# Minibinder design against a Bacillaceae phage head-tail adaptor

The target is a predicted SPP1 family phage head-tail adaptor from Bacillaceae, and the binder is a helical minibinder of 68 residues.

Target sequence: MRYNDVIYLMSQSVTYDEYKNPITTTEERKVYANQMRVTTSERYEAANHGLKPSKRFEIYTFEYNGQSKLKHETVVYNITDVDERGEKIQLTCEKDVGS

Starting binder: QQQQSLSAEEQQRQQMLQQQQEYQIRQILEQNKNNPILRRLRRRVGPRRYRRMLRRFYRRLRREFRQQ

The two are predicted to dock like this:
């Protein structure tokens, strides 16, 4: 089994409470994924440019609907690159540190 | 196939799970009809190959839904 990892693709929805205040809810969809290696040169480039650590995941293309964030092992990442390869799509992401 | 070896309750549960799976897949297809990534993919590979890709994905979703 090559897809042994789990990620959660994250999207936001807005609802309103009984006082008409907006409530933002983050919806997460569980997706099985294959974690791919980030090459040594890619890690070196990110470190030299002050970029955050990155991960890469392969999922089925039909699972991806344009989300900008994913969660892996309780850590939230920003999706910075999307590489569609037919049936599979590769998501490159970096840790979301809030600032 | 397996239907003769399953209890009536288990057959009913299997049918309900299959219906839920098919509904979920229809929702994915509906949500994705305006997805520009999938539109480009369909244009690139043509409708026959795109439908075959969808079929393979559909089978995999059913397998994953039953817990591997």
């Amino acid at each position: 089994m090559r897809y042994n990892d789990v990620i959660y693709l994250m999207s936001q929805s807005v609802t309103y409470d009984e006082y008409k205040n907006p409530i933002t809810t983050t919806e997460e969809r569980k997706v099985y994924a294959n974690q791919m290696r980030v090459t040594t040169s890619e890690r070196y480039e990110a470190a030299n440019h002050g970029l955050k650590p990155s991960k890469r995941f392969e999922i089925y293309t039909f699972e991806y609907n344009g989300q900008s964030k994913l969660k892996h092992e309780t850590v939230v990442y920003n999706i910075t690159d999307v590489d569609e390869r037919g049936e599979k799509i590769q998501l490159t992401c970096e840790k979301d540190v809030g600032s | 196939q397996q239907q003769q070896s399953l209890s009536a309750e288990e057959q009913q549960r299997q049918q309900m799970l299959q219906q839920q799976q098919e509904y979920q897949i229809r929702q994915i297809l509906e949500q994705n009809k305006n997805n520009p990534i999938l539109r480009r993919l369909r244009r690139r590979v043509g409708p026959r190959r795109y439908r075959r890709m969808l079929r393979r994905f559909y089978r995999r979703l059913r397998r994953e839904f039953r817990q591997q």

The site centres on the target's helical turn T61–E63, flanked by Y60, Y64 and N65. Nearby lie target Y3, the strand residues R29 and Y32, and the stretch from E84 to I89. In the starting design, binder L38, Y50, M53, L54 and F57 gather around target F62, while binder R44 and R56 form salt bridges with target E84 and E87.

All structures and binding effects described here are computed predictions, not measurements. Each variant is built on and compared with the reference, meaning the best design so far. Substitutions always refer to the binder.

## 1. N32L, I37N and R60K

Together, N32L, I37N and R60K give a large predicted loss, and the starting design remains the reference. There, binder N32 hydrogen-bonds to the backbone of target F62, I37 packs against target Y64, E84 and I89, and R60 both packs against and hydrogen-bonds to target Y60. Leucine cannot make a side-chain hydrogen bond, and asparagine offers less nonpolar surface than isoleucine. The variant has no reliably modelled placement, so the cause is uncertain.

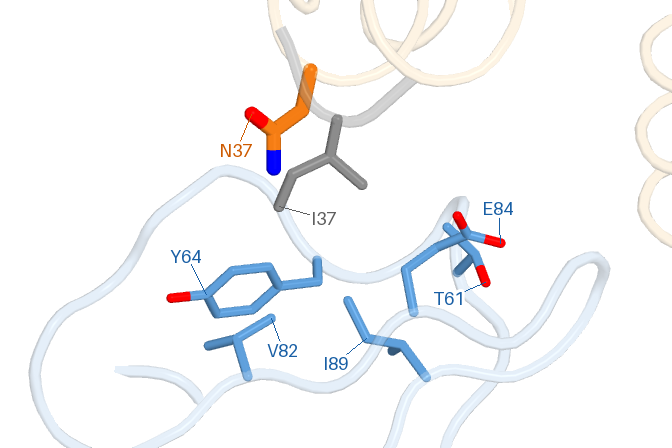
I37N overlaid on the earlier design's pose, with the old side chain in gray, the new one in orange, and target T61, Y64, E84 and I89 in blue. These views use one predicted model apiece and draw its polar contacts as dashes; the discussion ignores those that don't recur across predictions.

## 2. R60F

R60F, in helix 3, is expected to make a stronger binder and becomes the reference. The phenylalanine gives up arginine's hydrogen bond to target Y60 but still packs against it and also reaches target Y3. Binder I37 loses touch with target I89. The tyrosine-rich patch probably rewards a broad aromatic face more than a flexible, charged side chain.

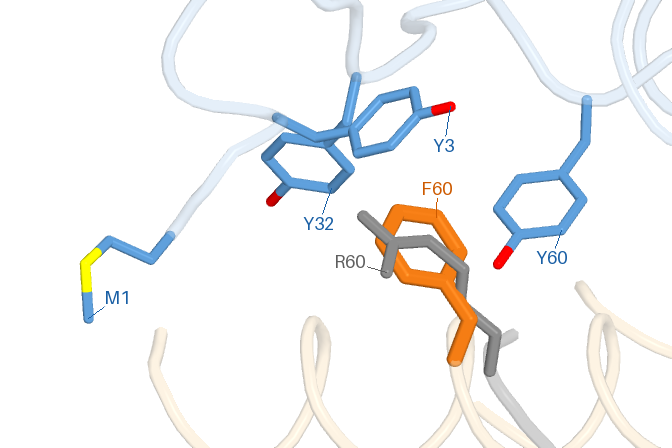
R60F beside target M1, Y3, Y32 and Y60.

## 3. N32F, R56F and E64I

Predicted binding is sharply reduced with N32F, R56F and E64I, which are dropped. The set removes the side chains that hydrogen-bond to the target F62 backbone and pair with target E87, and it replaces the glutamate resting on target Y32. Losing those polar interactions may be costly, but no dependable pose is available to show it.

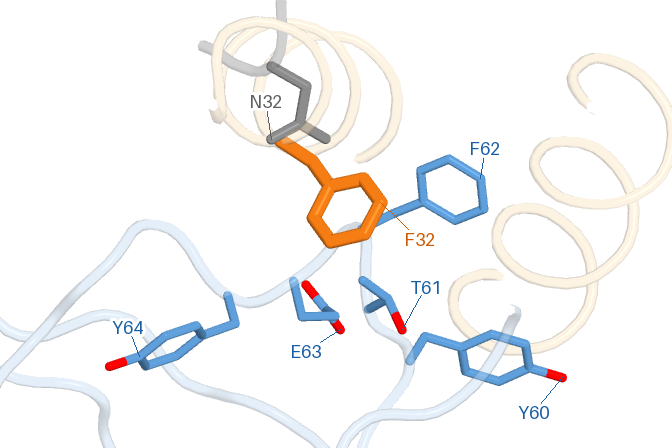
N32F overlaid on the earlier design's pose, near target Y60 through Y64.

## 4. Y50F

Y50F leaves predicted binding essentially unchanged and is not kept. Either ring packs against target F62 from helix 3, which suggests that the tyrosine hydroxyl adds little.

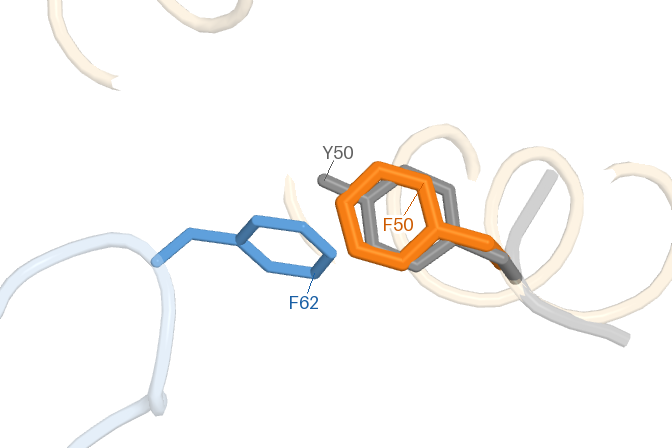
Y50F next to target F62.

## 5. N35Y, L54F and E64H

The variant with N35Y, L54F and E64H is expected to be a weaker binder, so the reference stands. In the loop after helix 1, binder N35 hydrogen-bonds to target N65 and the backbone of target Y64; tyrosine keeps only the packing against N65. Binder F54 still meets target F62, and H64 adds target M1 to its contact with Y32. The lost hydrogen bonds are one possible cause, though the substitutions cannot be separated.

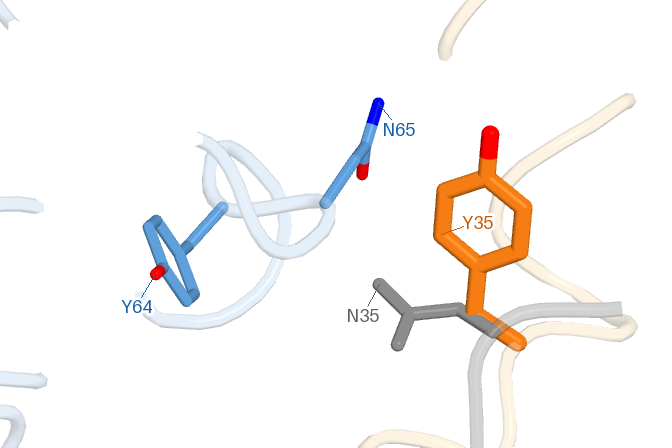
N35Y near target Y64 and N65.

## 6. I37A, L54F and F60R

Combining I37A, L54F and F60R is predicted to destabilize the complex severely, and none is retained. Alanine shortens a helix 2 side chain lying against target Y64, phenylalanine adds bulk beside target F62, and arginine replaces the ring on target Y3 and Y60. That last change reverses an earlier predicted gain and probably contributes, but the variant's placement is too uncertain to tell more.

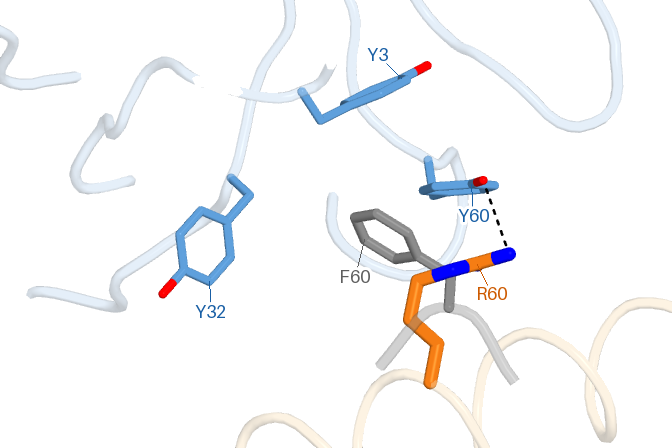
F60R with target Y3, Y32 and Y60.

## 7. Q68M

Q68M brings no clear predicted gain or loss, and glutamine stays. At the binder's C-terminus it hydrogen-bonds to target Y32, whereas methionine only grazes that residue. This peripheral bond appears dispensable.

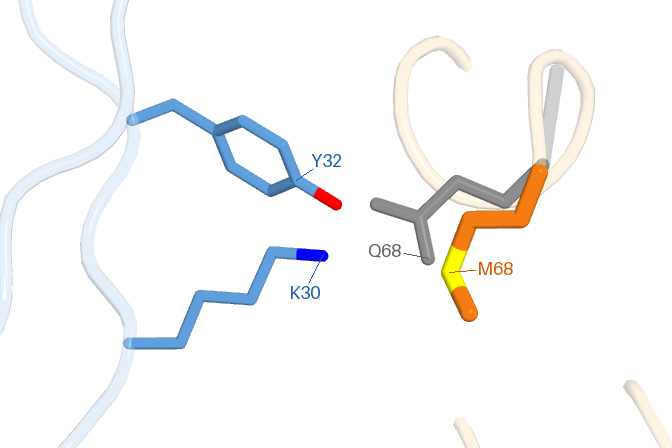
Q68M near target K30 and Y32.

## 8. E64M

E64M is predicted to stabilize the complex and joins R60F in the reference. Both side chains pack against target Y32 from helix 3, so the contacts alone do not explain the result. Methionine plausibly makes a better nonpolar partner for the ring. It also removes a negative charge that, in the starting design, lies close to target E63.

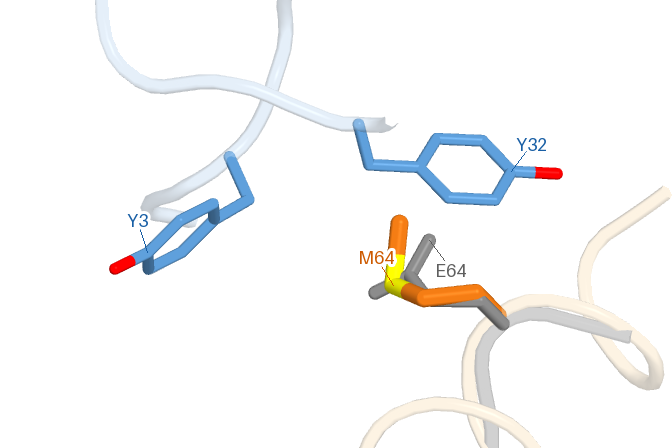
E64M beside target Y3 and Y32.

## 9. F60V

With F60V, predicted binding is greatly reduced, so phenylalanine is retained. In the current reference its ring spans target Y3, Y32 and Y60, but valine reaches only Y60. New contacts from binder I37 to target E84 and I89 do not compensate. Hydrophobicity alone seems insufficient here: the side chain probably needs the size to cover the tyrosine cluster.

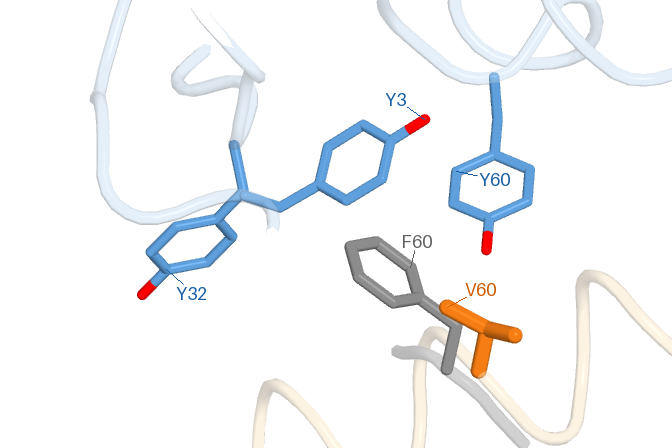
F60V with target Y3, Y32 and Y60.

## 10. Y50F

On the reference that now includes M64, Y50F is again neutral for predicted binding and is left out. The ring still packs against target F62. Elsewhere, binder I28 gains contact with that residue while N32 loses its hydrogen bond to the F62 backbone, with no evident net effect.

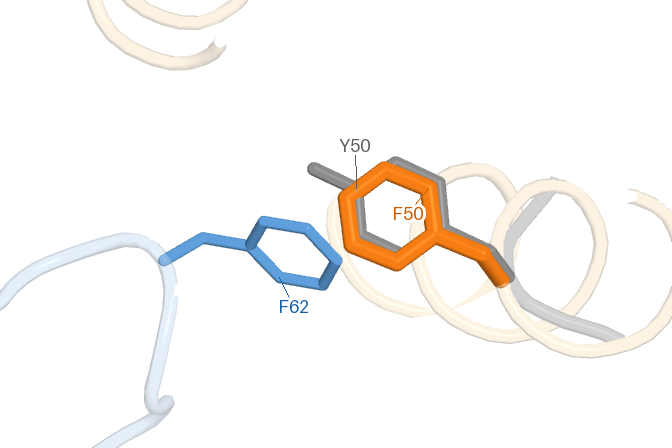
Y50F against target F62.

## 11. L41Q, L54M and R56E

A large predicted loss follows from L41Q, L54M and R56E, and the set is discarded. Binder Q41, in helix 2, preserves the packing on target G86 and adds a hydrogen bond to its backbone, while M54 stays against target F62. The salt bridge to target E84 passes from binder R44 to R40. The one to target E87 disappears, as binder E56 hardly reaches that residue. Reversing the charge opposite an acidic loop is the likeliest cause, although it is not tested alone.

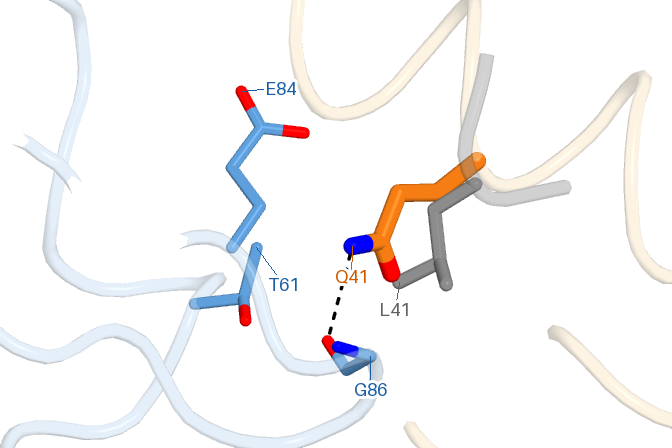
L41Q near target T61, E84 and G86.

## 12. N35K, I37L and L38F

N35K, I37L and L38F together are expected to give a weaker binder and are not carried forward. Binder K35 retains a hydrogen bond to target N65, but loses the one to the target Y64 backbone and brings positive charge near target R29. Binder L37 only brushes target T61, Y64 and I89. Binder F38 packs on target T61 and F62 as leucine does, and L41 gains contact with F62. Charge repulsion and looser packing could both contribute.

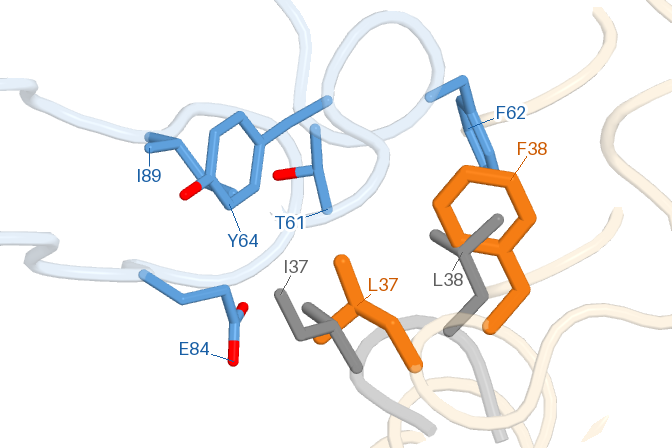
L38F and I37L with target T61, F62, Y64, E84 and I89.

## 13. L54F

Predicted binding holds steady with L54F alone, and leucine is kept. Both residues pack against target F62. The variant adds a hydrogen bond from binder Q31 to target R29 and packing of binder F65 on target Y32, without apparent benefit. This tolerance suggests that L54F is not the main source of the predicted losses in variants 5 and 6.

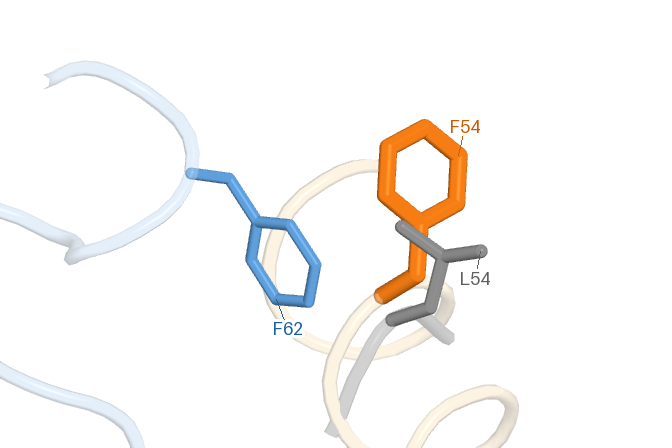
L54F beside target F62.

## 14. N35Y, I37A and L38A

Predicted binding is improved by N35Y, I37A and L38A, and all three enter the reference. Binder Y35 trades asparagine's hydrogen bonds for packing across target R29, E63, Y64 and N65. Binder A37 makes only glancing contacts, and A38 keeps target F62 but releases T61. Binder L41 now meets target T61, N32 packs on target F62, and R40 replaces R44 as the partner of target E84.

In variant 5, with I37 and L38 present, the same tyrosine packs only on target N65. The smaller helix 2 side chains may let this region settle closer and the ring lie more broadly on the target, but no single substitution can be credited.

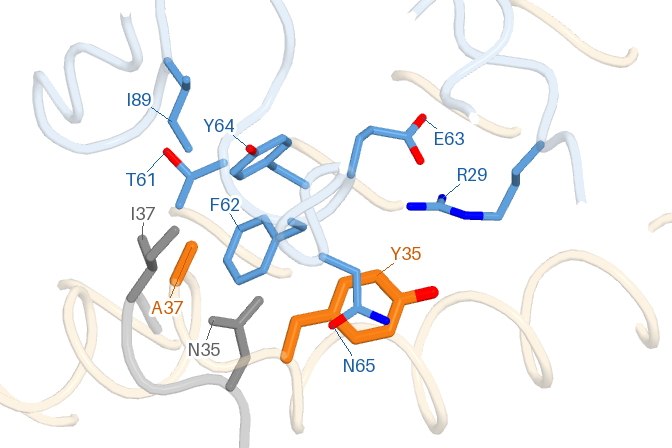
N35Y and I37A with target R29, T61 through N65, and I89.

## 15. Y50I, R56Y and F57I

The helix 3 substitutions Y50I, R56Y and F57I are predicted to destabilize the complex heavily and are rejected. In the reference, binder Y50 packs on target F62, F57 spans target Y60, F62 and E63, and R56 pairs with target E87. Swapping the rings for branched side chains while removing that charge plausibly undermines the core. No trustworthy pose emerges, so their separate roles are unresolved.

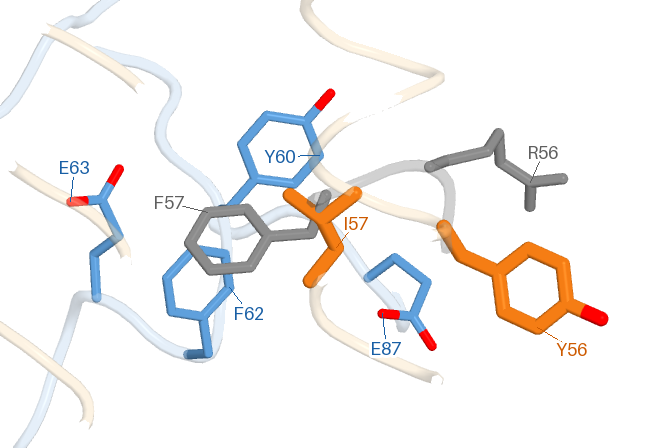
F57I and R56Y with target Y60, F62, E63 and E87.

## 16. M53N

M53N makes no appreciable difference to predicted binding, and methionine stays. Asparagine maintains the packing on target F62 and E87, perhaps because this position borders both nonpolar and charged surface.

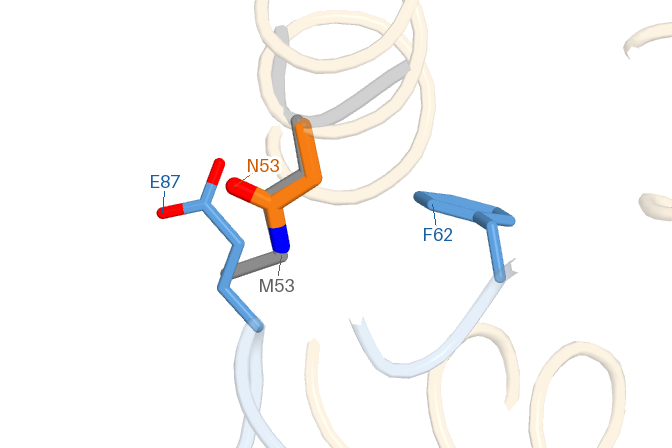
M53N near target F62 and E87.

## The final design

The best design is variant 14, carrying N35Y, I37A, L38A, R60F and E64M. It is expected to be a much stronger binder than the starting design, and its interface is modelled with confidence.

Final binder: QQQQSLSAEEQQRQQMLQQQQEYQIRQILEQNKNYPAARRLRRRVGPRRYRRMLRRFYRFLRRMFRQQ

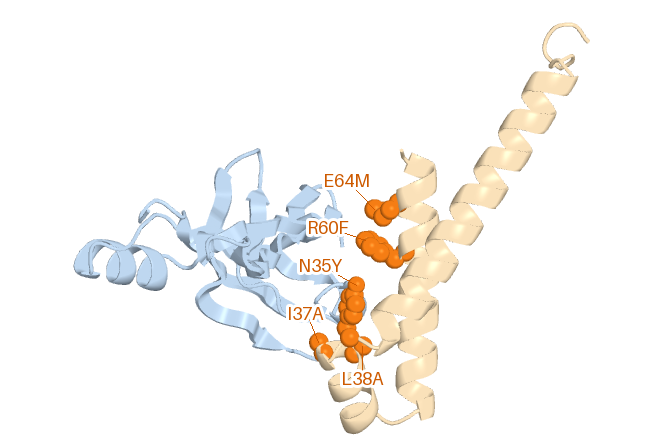
The final complex, with the target in pale blue, the binder in pale orange, and side chains that differ from the start as orange spheres.

## What the predictions favor

The predictions favor enclosing target F62 with binder A38, Y50, M53, L54 and F57, while N32 hydrogen-bonds to its backbone and L41 covers target T61 and G86. Individually, position 50 tolerates either tyrosine or phenylalanine, 54 accepts phenylalanine, and 53 accepts asparagine.

The clearest preferences lie over the target's tyrosines: a large aromatic at binder position 60 for Y3, Y32 and Y60, and methionine rather than glutamate at binder position 64 for Y32. Tyrosine at binder position 35 is favored in combination with alanines at 37 and 38. Arginines at binder positions 40 and 56 complement target E84 and E87.

The firmest thing to avoid is a small side chain such as valine at binder position 60. Evidence from combined substitutions also argues against replacing binder R56 or N32, removing the rings at 50 and 57, and placing positive charge near target R29.